# Fitting a minibinder to the small oxygenase component of salicylate 5-hydroxylase

A leucine on a β-strand, set among charged and polar neighbours, marks this site on the small oxygenase component of salicylate 5-hydroxylase from Embleya.

Target sequence: MSEQQVFEHEVVQPRTAPTSGTRTYDPALMERVRGFYADWAACLDEDRYRDWLGFFHKDAEYSVTDRENTDTGLYLTKERGVVALQVRAAYLSGYWRMRRKPRVHLIGNLRVFVESDGTLNVRASVVLVRTGLDGHSQVHAAGTYDDLLAAKGEGFEILRHAVVLDADVQPYDMTDIV

Starting minibinder, 65 residues: MNGSLGMSKEEIREAVRQIFESSESDDPVLVITDTGQELYIDPQADEEKTFQAVVREVRKLKRRQ

This is the structural model for those sequences.
């Protein structure tokens, strides 16, 4: 039984796009997907970008948009292919590592939908918390993942990582990976 | 500079039009507005919807000032 979500473009702030595939509740699959995101987030939050890049298919897409722009050509970030992601990771490794700030991706509310070709559409909530040099922790971004995963051995690889942010106010620093 | 964006609607329309006409690939085009806002434009998308989205996003930042 699939969970129904209403996707409303251009009229009002649509929350999410319609989800394709058949909703699965298989406990073993759900646990594997949860573990995948935990490992993905750990690599990212611990600045292990080479390991983090290994989660992506070579032609993977990464995008960040907001609710109003899910069907337009406008993105806050949009990159195609793992080579583009390597460039972003190198920039984060050089410039942003000087800050040495903990950052935490809290990923939850996972829902998994199986496509006819066996790929997985995954919807999740995300909250990214950053801590400044002054020691204050603040929500940097909050939104929804609209991801596409393919099987790779006993794990997965990302074909699409699409983030839809809730806030209208763009964070001043959109370099970080959400 | 890849597609500099001014603050006027006319400047935005011309910048978006040039991006859609001159794009040689489907790679996103980075545009930086006068206020330093970074926006990525997909030249494979609908040009008119993209133009309207850019106007909307630029105006949101102005209102928050």
């Amino acid at each position: 039984m699939s969970e129904q979500q209403v996707f409303e473009h251009e009229v009002v702030q649509p929350r999410t796009a319609p989800t394709s595939g058949t909703r699965t509740y298989d406990p073993a699959l759900m646990e594997r997907v949860r573990g995948f995101y935990a490992d993905w987030a750990a690599c990212l939050d611990e600045d292990r970008y080479r390991d983090w890049l290994g989660f992506f298919h070579k032609d993977a897409e990464y995008s960040v948009t907001d609710r109003e722009n899910t069907d337009t050509g406008l993105y806050l970030t949009k990159e195609r292919g793992v080579v583009a992601l390597q460039v972003r990771a190198a920039y984060l490794s050089g410039y942003w590592r000087m800050r040495r700030k903990p950052r935490v991706h809290l990923i939850g509310n996972l829902r998994v939908f199986v496509e006819s070709d066996g790929t997985l559409n995954v919807r999740a909530s995300v909250v990214l918390v950053r801590t400044g040099l002054d020691g204050h922790s603040q929500v940097h971004a909050a939104g929804t993942y609209d991801d596409l995963l393919a099987a790779k051995g006993e794990g997965f690889e990302i074909l699409r990582h699409a983030v839809v942010l809730d806030a209208d106010v763009q964070p001043y620093d959109m370099t970080d990976i959400v | 500079m890849n597609g500099s964006l001014g603050m006027s609607k006319e400047e935005i329309r011309e910048a978006v039009r040039q991006i859609f006409e001159s794009s040689e690939s489907d790679d996103p085009v980075l545009v930086i507005t006068d206020t330093g806002q970074e926006l990525y434009i997909d030249p494979q998308a609908d040009e008119e919807k993209t133009f309207q989205a850019v106007v909307r996003e630029v105006r949101k930042l102005k209102r928050r000032q």

That leucine is target L74. The binder's third strand pairs with the target backbone beside it, while its second helix lies across it. Every effect on binding described here is a computed judgement of a predicted structure, with nothing measured. Each round substitutes binder residues in the best design so far.

## Round 1: R56F

What happens when phenylalanine replaces R56? This second-helix arginine forms a salt bridge with target E68 and a hydrogen bond to N69.

Predicted binding is weaker, so the starting design stays. The variant cannot be placed reliably, plausibly because an aromatic ring cannot replace those polar interactions.

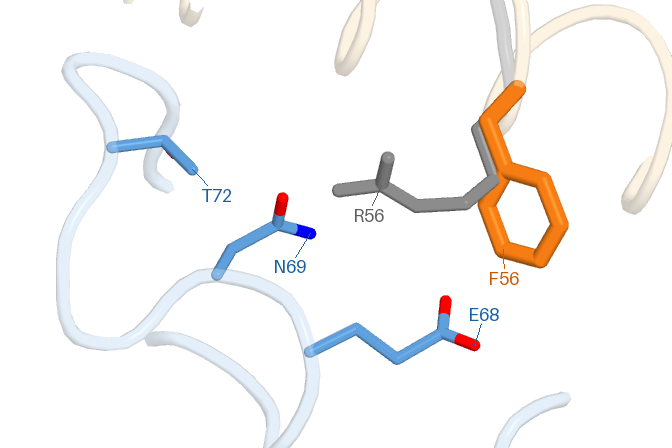
R56F is overlaid on the earlier pose, with the old side chain gray, the new one orange, and target E68, N69 and T72 blue. The close-ups each come from a single predicted structure, whose polar contacts are dashed; some don't hold up in repeat predictions, and the text doesn't count them.

## Round 2: E57H

How does histidine compare with E57? This helix glutamate touches target L74 and hydrogen-bonds to N69, close to acidic D66 and E68.

E57H comes out ahead in the prediction and is kept. Histidine retains the L74 contact without the hydrogen bond, and binder D42 and K60 gain contacts with target K78 and V169, respectively. Relief of charge repulsion is the likely benefit.

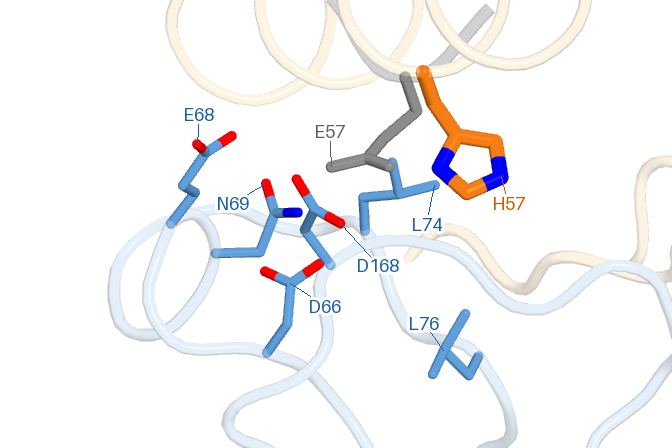
E57H is shown among target D66, E68, N69, L74, L76 and D168.

## Round 3: N2Y and H57M

What do N2Y and H57M do together? N2, in the first strand, has no lasting target contact, while H57 rests against target L74.

The pair is superior by the score, and both carry forward. Y2 finds no steady partner, M57 still meets L74, and binder D42 loses its salt bridge to K78. Flexible, nonpolar methionine may suit the leucine, but neither substitution can be credited alone.

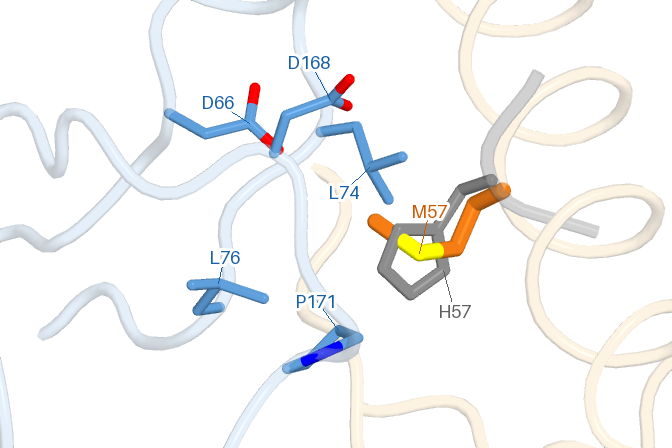
H57M appears with target D66, L74, L76, D168 and P171.

## Round 4: L39S and R56Y

What follows from combining L39S with R56Y? L39, in the third strand, leans on target L74, and R56 pairs with target E68.

Predicted binding is far weaker, and both are dropped. No dependable bound arrangement emerges. Losing the hydrophobic contact, the salt bridge or both could be responsible.

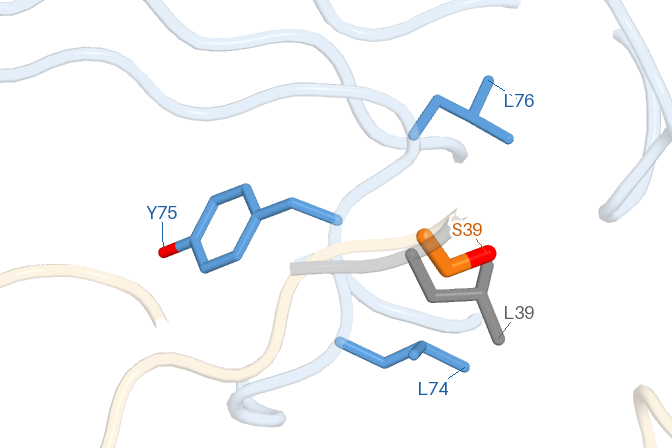
L39S is drawn beside target L74, Y75 and L76.

## Round 5: K9R

Does arginine in place of K9 make a difference? This first-helix lysine has no consistent contact with the target.

The prediction is essentially unchanged, so K9 stays. Arginine keeps the charge and likewise has no steady partner, which probably explains the tie.

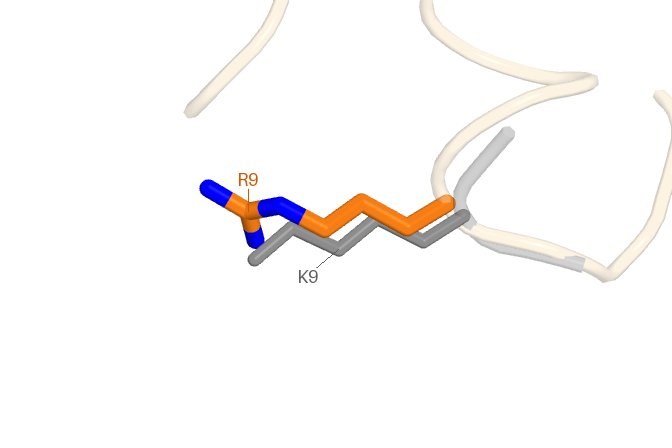
K9R is shown with no target residue near enough to draw.

## Round 6: D27H

How does histidine fare in place of D27, a loop residue that only grazes target R80?

The two designs are about level by the score, and D27 remains. Histidine also just brushes R80, suggesting that this contact is too marginal for charge to matter much.

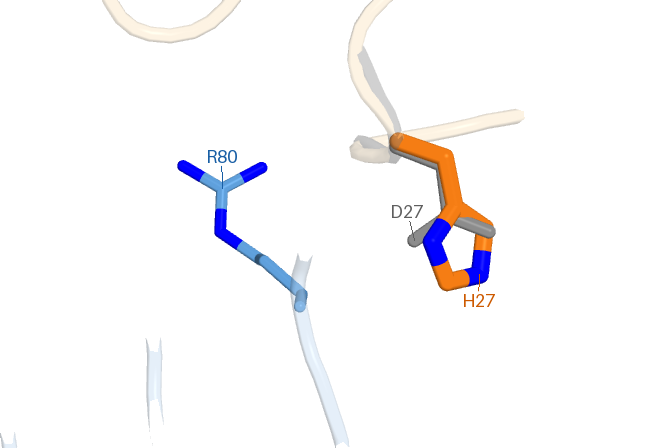
D27H appears near target R80.

## Round 7: T50V

What if valine replaces T50? This second-helix threonine sits against target G73 and hydrogen-bonds to its backbone.

Predicted binding is stronger, and V50 joins the best design so far. Valine keeps the packing without the hydrogen bond. Binder D26 and Q44 also lose hydrogen bonds to target R80, and D42 loses contact with Y75. These losses do not explain the gain, though a nonpolar group of similar shape may be easier to bury.

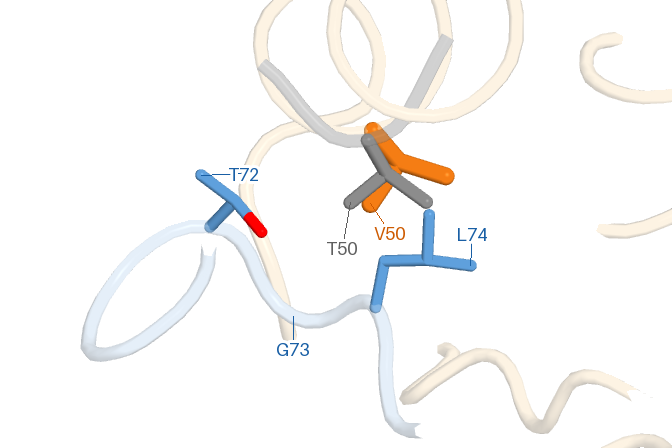
T50V is shown with target T72, G73 and L74.

## Round 8: A53T

What does threonine do in place of A53, a helix residue lying against target T72 and L74?

It falls far behind in the prediction and is discarded. The binder has no trustworthy placement, perhaps because a branched side chain needs more room than the alanine's space offers.

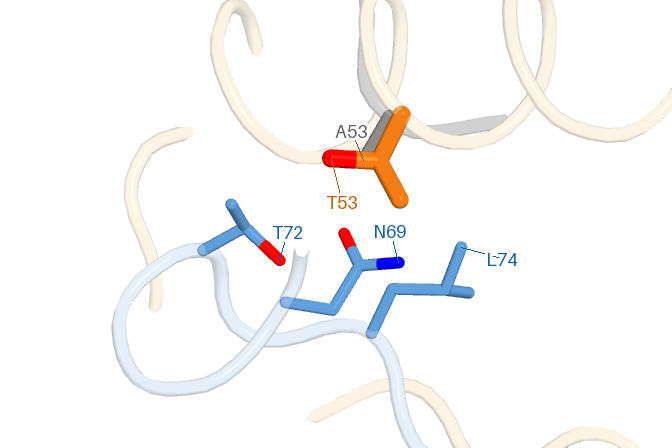
A53T is overlaid on the earlier pose beside target N69, T72 and L74.

## Round 9: D42Q

How does glutamine compare with D42? This loop aspartate touches target G73, and their backbones share a hydrogen bond.

D42Q is far inferior by the score, so aspartate stays. Glutamine preserves both interactions and adds contact with target Y75, leaving the drop unexplained by contacts. Aspartate's charge or shape may matter to the loop.

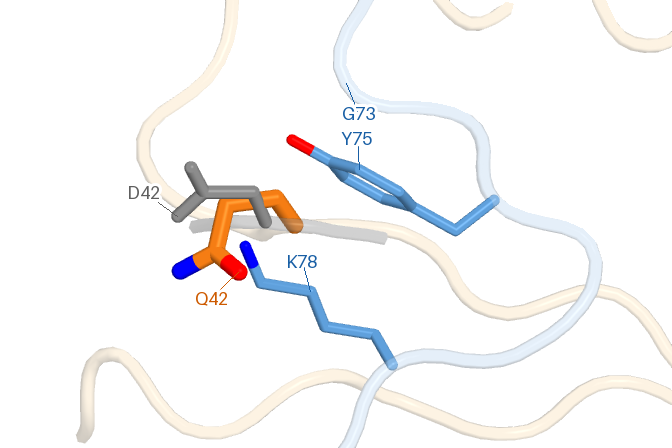
D42Q is drawn with target G73, Y75 and K78.

## Round 10: I41Y

What comes of tyrosine replacing I41, a third-strand residue that skims target G73 and L74?

Predicted binding is much weaker, and I41 is retained. Tyrosine makes fuller contact with L74, so the cost may lie elsewhere, such as in crowding the binder's own fold.

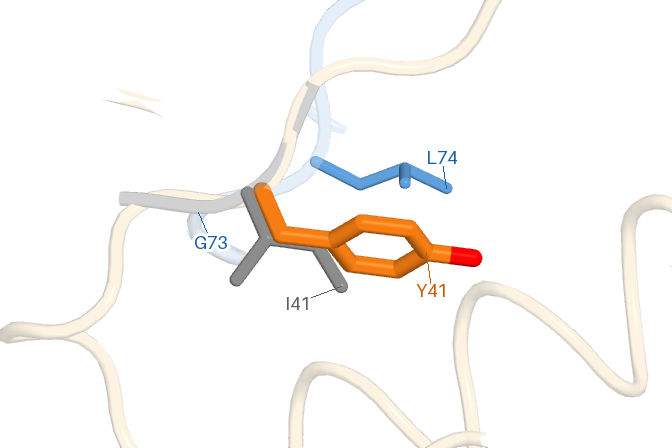
I41Y appears beside target G73 and L74.

## Round 11: L39I

Does it matter if L39, resting on target L74, becomes its isomer isoleucine?

The variant comes out far behind in the prediction and is set aside. I39 still meets L74, while binder D26 and K49 gain contacts with target R80 and T72, respectively. The contacts offer no explanation, but branching nearer the backbone may spoil the fit.

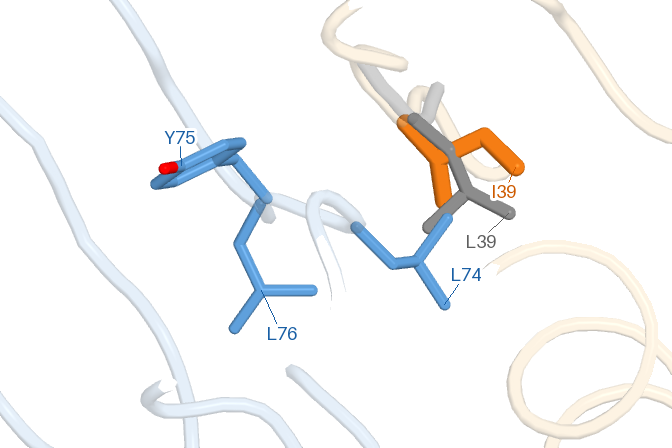
L39I is shown against target L74, Y75 and L76.

## Round 12: A53K

How does lysine fare where A53 meets target T72 and L74?

By the score it is greatly inferior, and alanine stays. As with threonine, the binder cannot be positioned with confidence. Both results suggest that space here is tight, whatever attraction nearby acidic residues might offer.

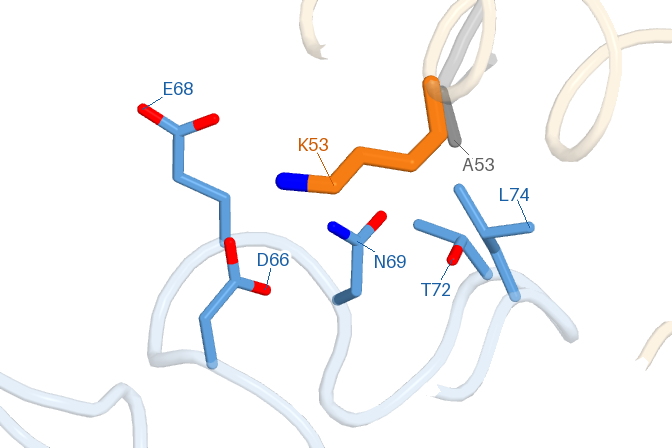
A53K is overlaid on the earlier pose among target D66, E68, N69, T72 and L74.

## Round 13: M57L

What changes when leucine replaces M57? In the best design so far, this methionine lightly brushes target D66, N69, L74 and L76.

Predicted binding becomes far weaker, so M57 remains. Leucine contacts target V169, and binder D26 gains a backbone hydrogen bond to R80. Hydrophobicity alone seems insufficient, and methionine's unbranched chain may adapt better to this space.

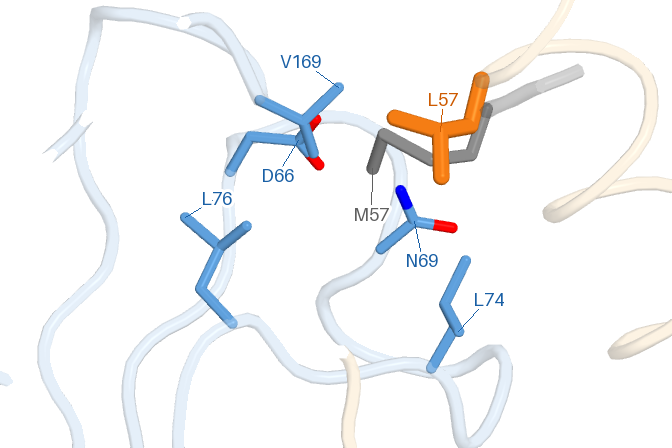
M57L is drawn among target D66, N69, L74, L76 and V169.

## Round 14: G3I

What is the effect of isoleucine in place of G3, a first-strand residue with no stable target contact?

G3I comes out ahead in the prediction and is kept. Isoleucine has no stable contact either, although binder D26 regains its backbone hydrogen bond to target R80. That bond also appears in losing variants, so an indirect effect, perhaps a stiffer strand, is more plausible.

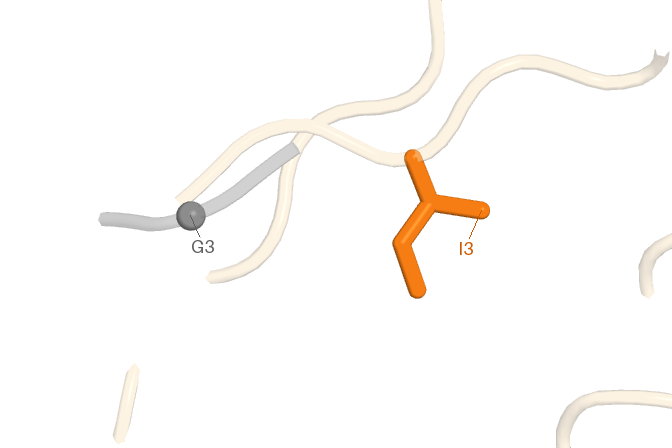
G3I is shown with the old binder laid onto the new pose and no target residue near enough to draw.

## Round 15: D42T

What if threonine replaces D42? The aspartate now has a salt bridge to target R80 alongside its packing and backbone bond with G73.

The variant trails far behind in the prediction and is dropped. Threonine keeps the backbone bond, adds a hydrogen bond to G73 and touches target Y75 and K78, but loses the salt bridge. Together with D42Q, this suggests that extra contacts cannot replace aspartate's charge or geometry.

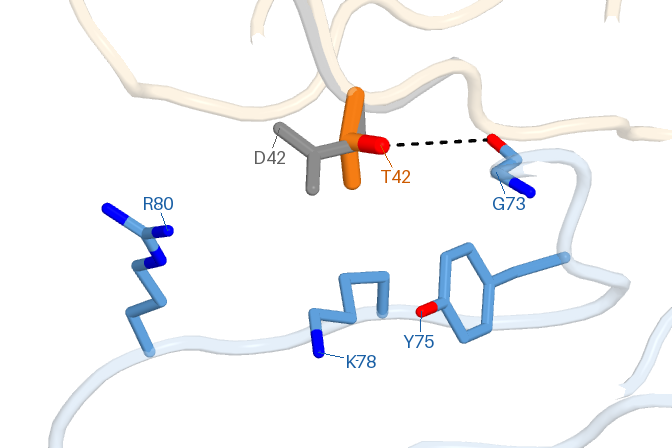
D42T appears with target G73, Y75, K78 and R80.

## What the predictions favor

The overall best design comes from round 14 and carries N2Y, G3I, T50V and E57M. Its predicted binding is far stronger than the starting design's, and its interface is modelled with confidence.

Final sequence: MYISLGMSKEEIREAVRQIFESSESDDPVLVITDTGQELYIDPQADEEKVFQAVVRMVRKLKRRQ

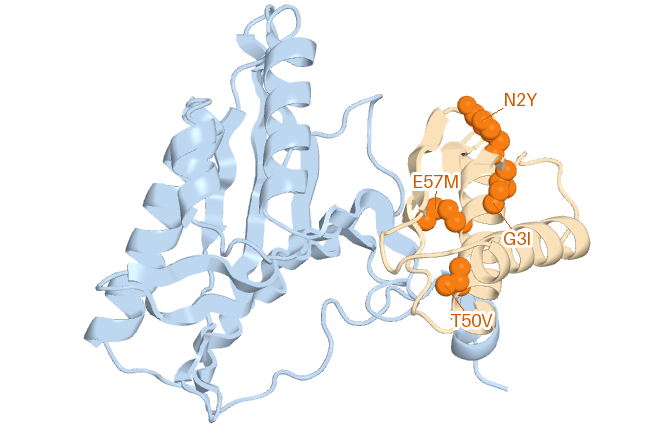
The final complex shows the target in pale blue and the binder in pale orange, with side chains that differ from the start as orange spheres.

The predictions favor a closely fitted nonpolar patch over target G73 and L74: leucine at binder position 39, valines at 50 and 54, and a small alanine at 53. Position 57 does better without a negative charge, and methionine outperforms leucine there. Backbone hydrogen bonds from binder Y40 to target Y75, and from binder D42 to target G73, align the chains, with aspartate the preferred side chain at 42.

Around that patch, they favor positive binder residues facing the target's acidic ones: R56 with E68, K60 with D66 and E68, and R64 with D168. Away from the interface, isoleucine is preferred to glycine at position 3.

They disfavor larger residues at 53, an aromatic ring at 41 or 56, and glutamine or threonine at 42. Even a conservative substitution near target L74, such as L39I or M57L, can sharply weaken predicted binding despite gaining contacts elsewhere.